Engineer: The target is a bacterial nucleotidyltransferase: MLDSTPRWQYRFHNYSRAYLLLKEAVEVMEYRKLSQLEKEGVLRRFKYAIEPSWKVMRDYLESENVVLEQVTPRAVIRKAFEAKLVDNGELWMEMLDTRNSISHKYEQEEFEKLMEDLQFNYLDEFSKLYQRLNNNYPGRAASCY

The starting minibinder is: QPPRRLTEEELERLDEIYEMEFDIDDRMDEEYIRGEEEGDEEAMEELQELMRQKEEFEDENEDFMEFVFSGEVEPVFYGPEFFRAELRQ

Backbone model:
């Protein structure tokens, strides 16, 4: 029984923590303007949520016996879309592009666009992934634990 | 027993680990695209080397990351800059 817990379930806890902290930070923007330090924190939380998101997709797909020939973020997201784990593969690819772009350089206009996209587009995608994986979590369908 | 905070040094290490993972991920995707879209066999060989490096990096840091995300440590999803902001007047 101890070894029966699939890897994706441990990874899902990491994803869930990253998602909830990103959600908290993004929701503060509805109440007030953020300082520069706070915006950098939001960026960090976004970047921290991307890594566990594609890794939990990878682990979940493997637990469903999906063959992954290449294990890169884009390849995994492509498979997750094909398997209907995510509905909007293009938006997930956009999130990867945004993370990659901002990691290489800071341009003020791109940074502000990220803040808007987090509020109005990206957070929903993280939420949908969370909900979908939570619904597939064995022994938790009726319990919030 | 309340969980403890990571030290500033531990927070910096966590940031460095994530930034390295992001860098490797970017390079893996660049080689993946080149291999898939251009049929570049050297890109596919480089992708395999990057995947090996990613696994080795993850293995080297596995104990630290397991500790950071354990119940013994307060969740850490802010950088050193936020840590200094908590000392506000």
């Amino acid at each position: 029984m101890l070894d029966s817990t699939p890897r994706w379930q441990y990874r899902f806890h990491n994803y869930s923590r990253a998602y909830l902290l990103l959600k908290e930070a993004v929701e503060v923007m509805e109440y007030r303007k953020l300082s520069q330090l706070e915006k950098e924190g939001v960026l960090r939380r976004f970047k921290y949520a991307i890594e566990p998101s594609w890794k939990v997709m990878r682990d979940y797909l493997e637990s469903e016996n999906v063959v992954l020939e290449q294990v890169t973020p884009r390849a995994v997201i492509r498979k997750a879309f094909e398997a209907k784990l995510v509905d909007n593969g293009e938006l997930w690819m956009e999130m990867l592009d945004t993370r990659n772009s901002i990691s290489h350089k800071y341009e003020q206009e791109e940074f502000e666009k990220l803040m808007e996209d987090l509020q109005f587009n990206y957070l929903d995608e993280f939420s949908k992934l969370y909900q979908r994986l939570n619904n597939n979590y064995p022994g938790r369908a009726a319990s919030c634990y | 027993q309340p969980p403890r905070r990571l030290t500033e040094e531990e927070l910096e290490r966590l940031d460095e680990i994530y930034e390295m993972e992001f860098d490797i991920d970017d390079r893996m995707d660049e080689e993946y695209i080149r291999g898939e879209e251009e049929g570049d066999e050297e890109a596919m060989e480089e992708l395999q080397e990057l995947m090996r490096q990613k696994e080795e990096f993850e293995d080297e840091n596995e104990d630290f990351m397991e500790f950071v995300f354990s119940g013994e440590v307060e969740p850490v999803f802010y950088g050193p800059e936020f840590f200094r902001a908590e000392l506000r007047q």

Analyst: All structures and binding changes here are predicted by a computational model, not measured.

Engineer: The first candidate is E21→L, in the binder's first helix. The glutamate forms a salt bridge with target K55 but rests against the like-charged E51. What happens?

Analyst: The modelled interaction gets weaker. Leucine only grazes target E51, and binder Q48 loses its hydrogen bond to target Q70. The salt bridge probably outweighs the repulsion.

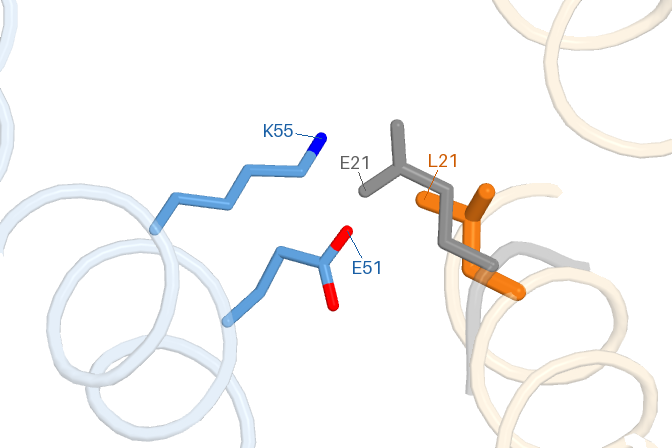
E21→L beside target E51 and K55, with the old side chain gray, the new one orange and target residues blue. In every panel, a dashed line is a polar contact in that particular model; the discussion ignores those that don't recur across predictions.

Engineer: What about Y18→A/M44→R/F82→W? Y18 lies against target Y48 and E51, M44 in the second helix against Q70, and loop residue F82 against L37 and E38.

Analyst: Together they are computed to be very unfavorable, with no reliable docking. Alanine removes an aromatic surface, but no single swap can be blamed.

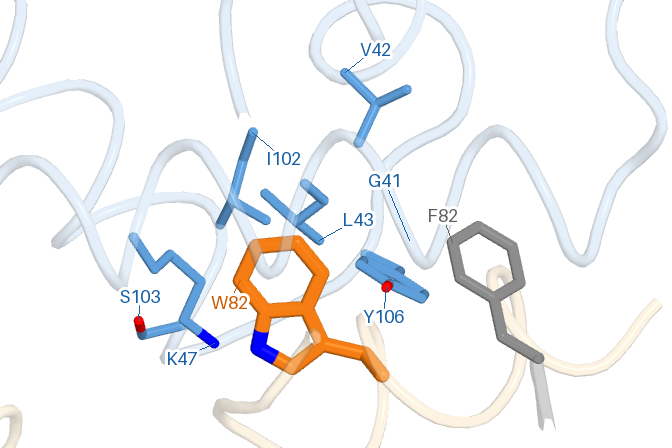
F82→W overlaid on the earlier pose, near target G41, V42 and L43.

Engineer: And D15→R? This first-helix aspartate pairs with target R44 and hydrogen-bonds to Y48.

Analyst: The modelled interaction gets much weaker, and the binder's placement becomes uncertain. Arginine would presumably turn attraction to target R44 into repulsion.

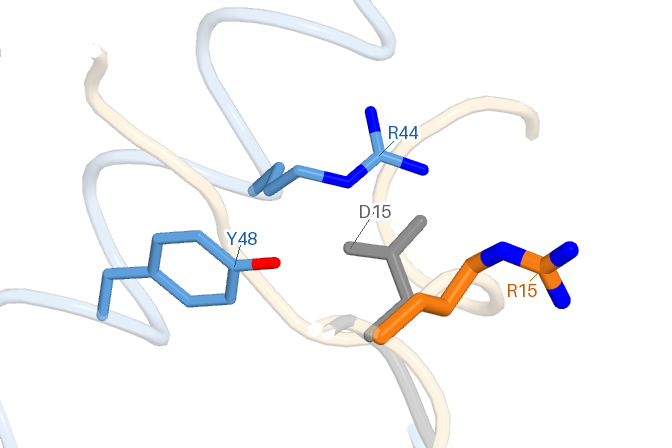
D15→R overlaid on the earlier pose, with target R44 and Y48.

Engineer: Take D25→N, in the same helix. The aspartate touches target W54 and P73 and bridges to R99, with E51's negative charge nearby.

Analyst: Predicted binding is essentially unchanged, so the starting design remains the current lead. The pose shifts, asparagine hydrogen-bonds to target E51, and binder E19 takes over the bridge to R99. Gains and losses seem to cancel.

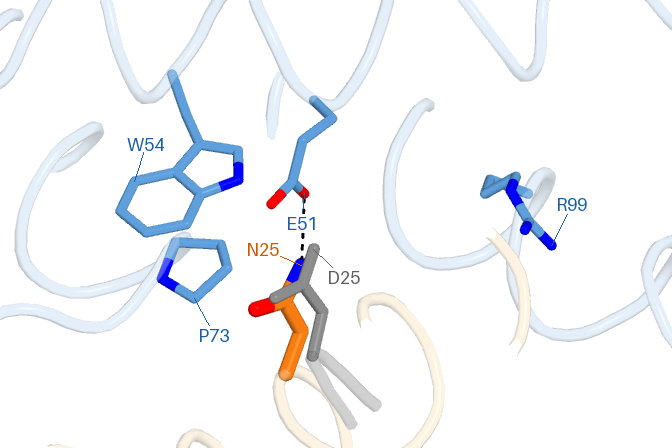
D25→N among target E51, W54, P73 and R99.

Engineer: What does E66→Y do? This second-helix glutamate has no stable partner on the target.

Analyst: The modelled interaction gets stronger, making this the current lead. Tyrosine settles against target Y10, and binder F82 picks up target A25. The ring likely adds packing where glutamate offered little.

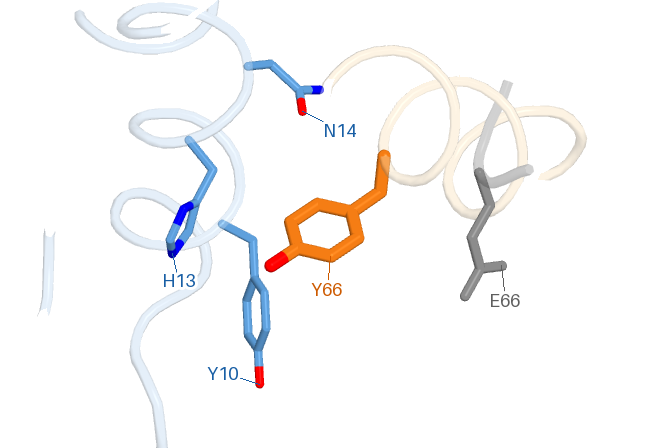
E66→Y near target Y10, H13 and N14.

Engineer: On that lead, what about L47→V? The second-helix leucine nestles against target Q70 and T72.

Analyst: It is computed to be strongly unfavorable. Valine scarcely reaches either residue, so it is probably too short to cover this target loop.

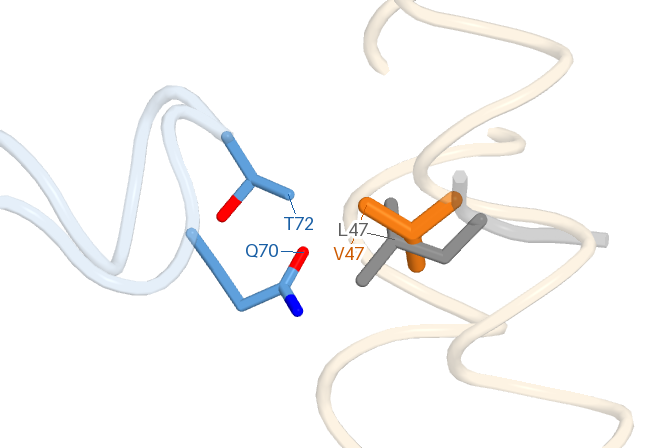
L47→V with target Q70 and T72.

Engineer: And E58→K? Farther along that helix, the glutamate makes salt bridges with target R11, K55 and R58, though E51 is close.

Analyst: The modelled interaction gets far weaker, leaving no trustworthy pose. Lysine would bring positive charge into a largely positive patch, which likely repels it.

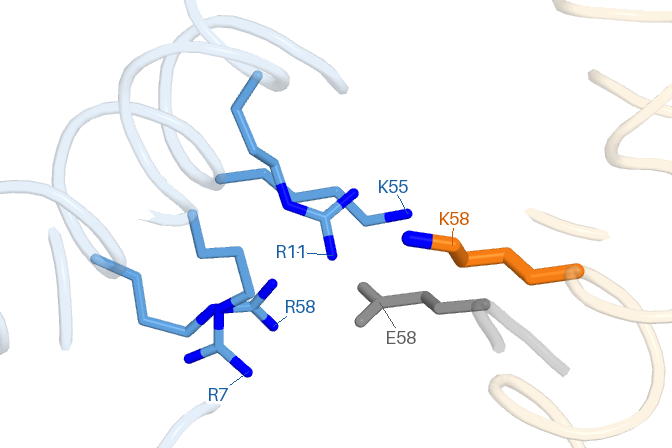
E58→K with target R7, R11, K55 and R58.

Engineer: How about M65→V? This second-helix methionine makes no consistent target contact.

Analyst: The swap is computed to be favorable and joins Y66 in the current lead. Valine just brushes target N14, while binder F77 gains packing on target R44. These small changes don't clearly explain the gain.

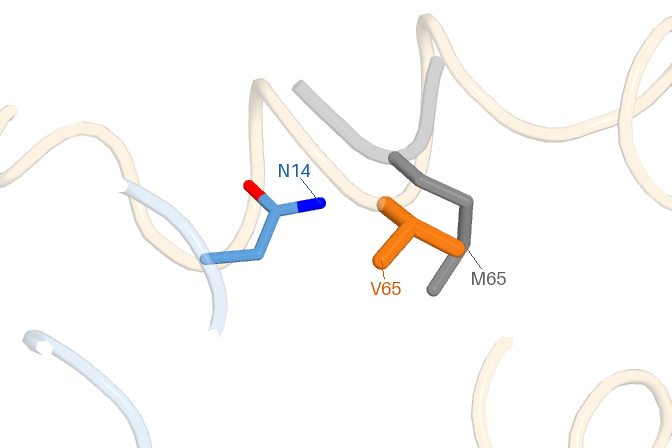
M65→V beside target N14.

Engineer: Consider D15→Q, replacing the aspartate that holds target R44 and Y48.

Analyst: Predicted binding drops sharply, and the model cannot place the binder with confidence. Glutamine can hydrogen-bond but is longer and neutral. Taken with the arginine result, this suggests a need for a short acidic side chain.

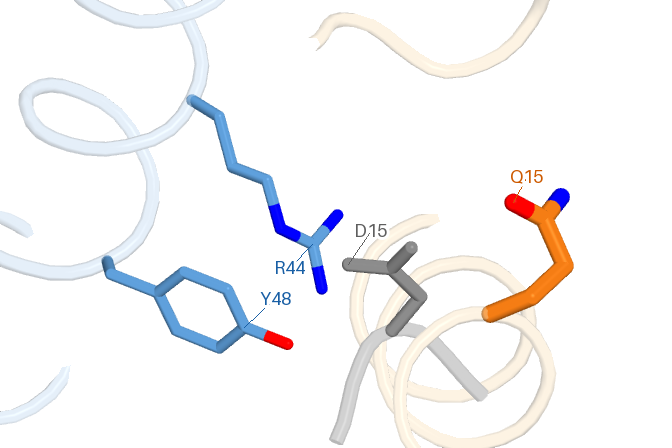
D15→Q with target R44 and Y48.

Engineer: What about E58→Q? In the current lead, the glutamate pairs with target K55 and R58.

Analyst: The modelled interaction gets much weaker. Glutamine makes only glancing contact with target E51 and K55, and binder D25 and D29 lose contacts too. The shape is similar, so the missing charge is the likely cause.

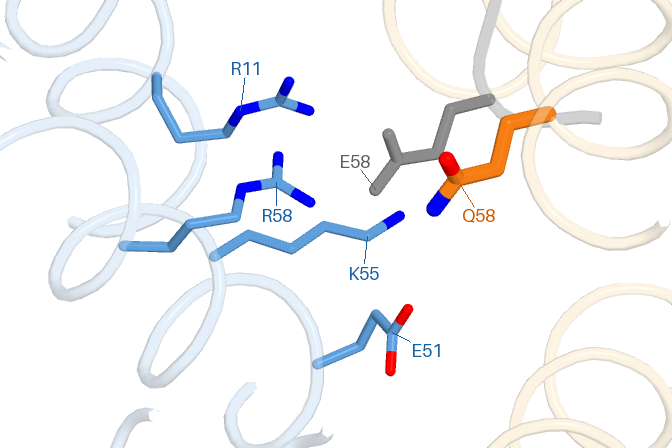
E58→Q among target R11, E51, K55 and R58.

Engineer: Now E19→D/D25→E/Q48→L. First-helix E19 has no steady partner in this lead, D25 engages target W54, P73 and R99, and second-helix Q48 hydrogen-bonds to target Q70.

Analyst: The set is computed to be highly unfavorable. Binder D19 gains a bridge to target K47 and E25 keeps the old contacts, but L48 loses Q70 and F77 slips off target R44. Those losses may matter, though no swap is isolated.

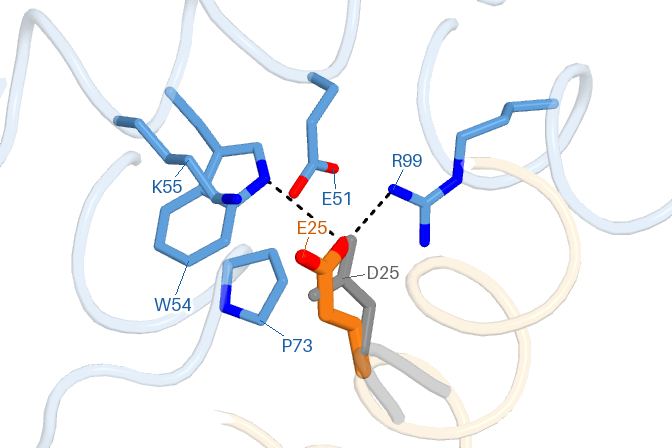
D25→E among target E51, W54, P73 and R99.

Engineer: And L47→S, where leucine covers target Q70 and T72?

Analyst: The modelled interaction gets weaker, though less so than with valine. Serine gives up the packing but hydrogen-bonds to target Q70, which may partly compensate.

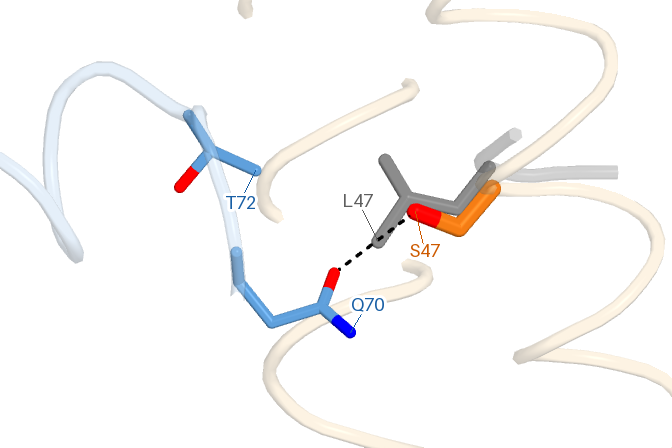
L47→S with target Q70 and T72.

Engineer: What happens with D29→P? This first-helix aspartate hydrogen-bonds to target T72 and the backbone of R74, and lies against P73.

Analyst: Predicted binding falls steeply, with no dependable arrangement of the complex. Proline cannot make those side-chain hydrogen bonds and may also kink the helix.

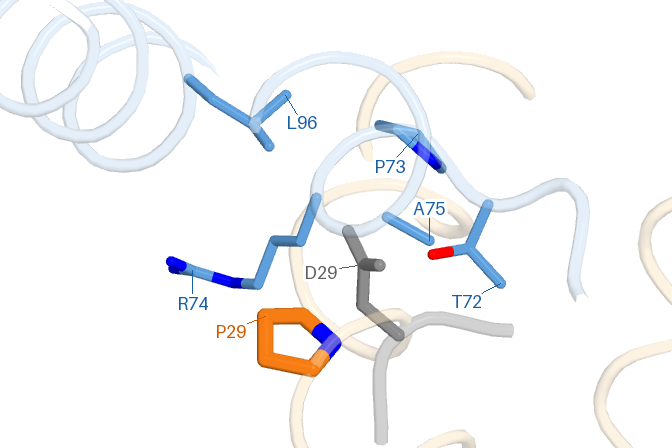
D29→P overlaid on the earlier pose, near target T72, P73 and R74.

Engineer: Take Y18→L/Y78→F/E86→L. Y18 contacts target Y48 and E51. In the binder's tail loop, Y78 rests on target G41 and E86 has no regular partner.

Analyst: The modelled interaction gets far weaker. L18 retains only target Y48, F78 stays on G41, and L86 finds no partner. Binder V76 moves onto target Y48, while F77 trades R44 and Y48 for G41. That rearrangement may contribute, but the swaps can't be separated.

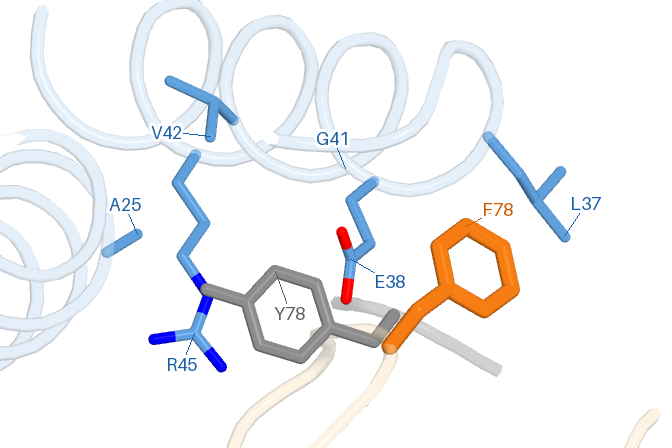
Y78→F near target E38, G41 and R45.

Engineer: What about E58→A, at the glutamate bridging to target K55 and R58?

Analyst: This is computed to be very unfavorable. Alanine makes no lasting target contact. Lysine, glutamine and alanine all fare badly here, which points to the negative charge they lack.

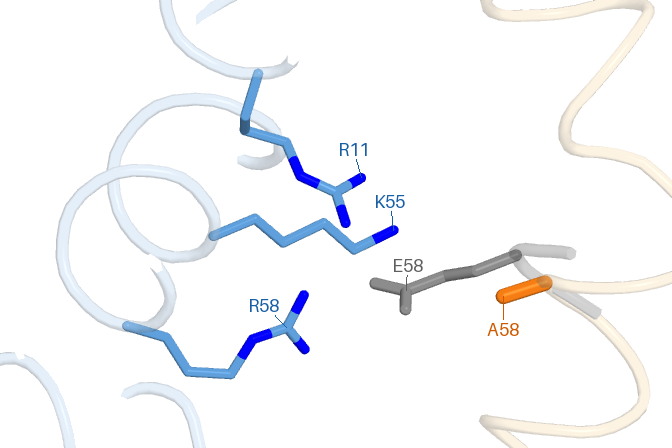
E58→A with target R11, K55 and R58.

Engineer: And F22→V/K54→Y/E86→R? First-helix F22 leans on target K47 and R99. Second-helix K54 pairs with target E51 and touches W54, close to K55. E86 has no stable contact.

Analyst: The modelled interaction weakens greatly, and no convincing pose emerges. Losing both a packing ring and a salt bridge could explain it, though each swap's share is unknown.

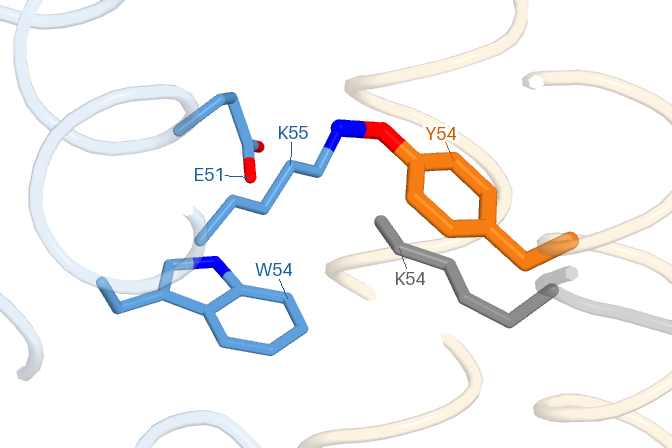
K54→Y with target E51, W54 and K55.

Engineer: Consider D15→R/F22→R/Q89→N. D15 holds target R44 and Y48, F22 touches K47 and R99, and the binder's terminal Q89 has no steady partner.

Analyst: The combination is computed to be strongly unfavorable, and docking is unreliable. D15→R does that alone, so this says little about the other swaps.

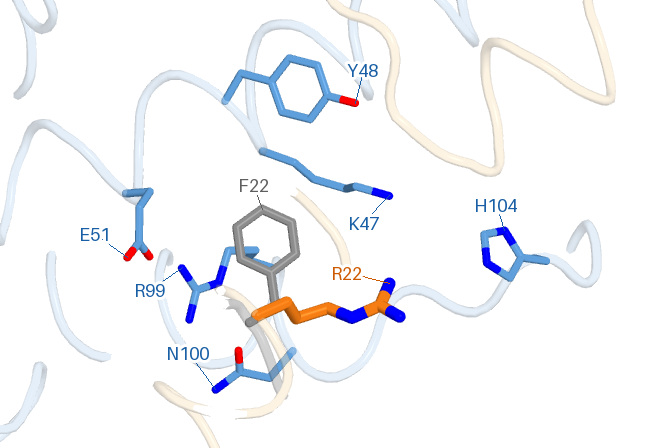
F22→R overlaid on the earlier pose, near target K47, Y48 and R99.

Engineer: What about Y78→D/G79→D/F82→L, all in the tail loop? Y78 sits on target G41, while G79 and F82 have no consistent contact in this lead.

Analyst: The modelled interaction gets stronger, and this becomes the current lead. D78 forms a salt bridge with target R45, L82 packs against L37 and E38, and D79 has no steady partner. Binder Y32 and I33 also gain contact with target R74, and E62 bridges to R11. Better charge matching and packing plausibly help, but credit belongs to the set.

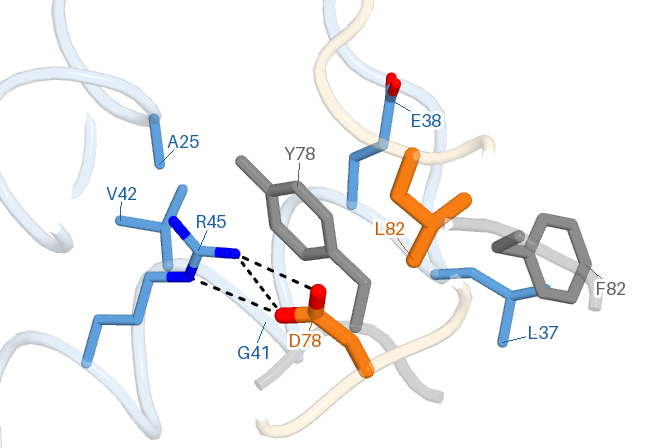
Y78→D and F82→L near target L37, E38, G41 and R45.

Engineer: Which design is best overall?

Analyst: That one, carrying M65→V/E66→Y/Y78→D/G79→D/F82→L. It is predicted to bind much more strongly than the start, with a confidently modelled interface.

Its sequence is: QPPRRLTEEELERLDEIYEMEFDIDDRMDEEYIRGEEEGDEEAMEELQELMRQKEEFEDENEDFVYFVFSGEVEPVFDDPELFRAELRQ

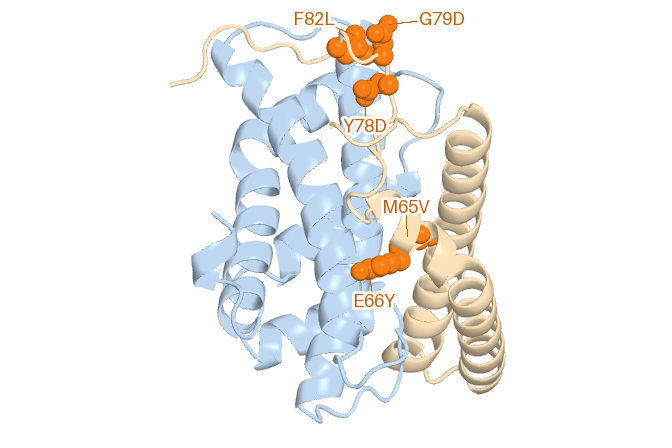
The final complex, with the target pale blue, the binder pale orange and the changed side chains as orange spheres.

Engineer: So what does this target want from a binder?

Analyst: The predictions favor acidic side chains facing its basic residues: binder D15 at target R44, E21 at K55, and E58 at R11, K55 and R58. Binder D29 suits the target's T72 to R74 stretch, while position 25 tolerates asparagine.

They also favor leucine at binder 47, covering target Q70 and T72, tyrosine at 66 against target Y10, and valine over methionine at 65. In the tail, D78, D79 and L82 are favored as a group. The binder's Y18, F22 and F77 pack around target Y48, although their individual importance is untested.

The swaps to avoid, by these predictions, neutralize or reverse the charge at binder 15 or 58, put leucine at 21, shorten the side chain at 47, or place proline at 29.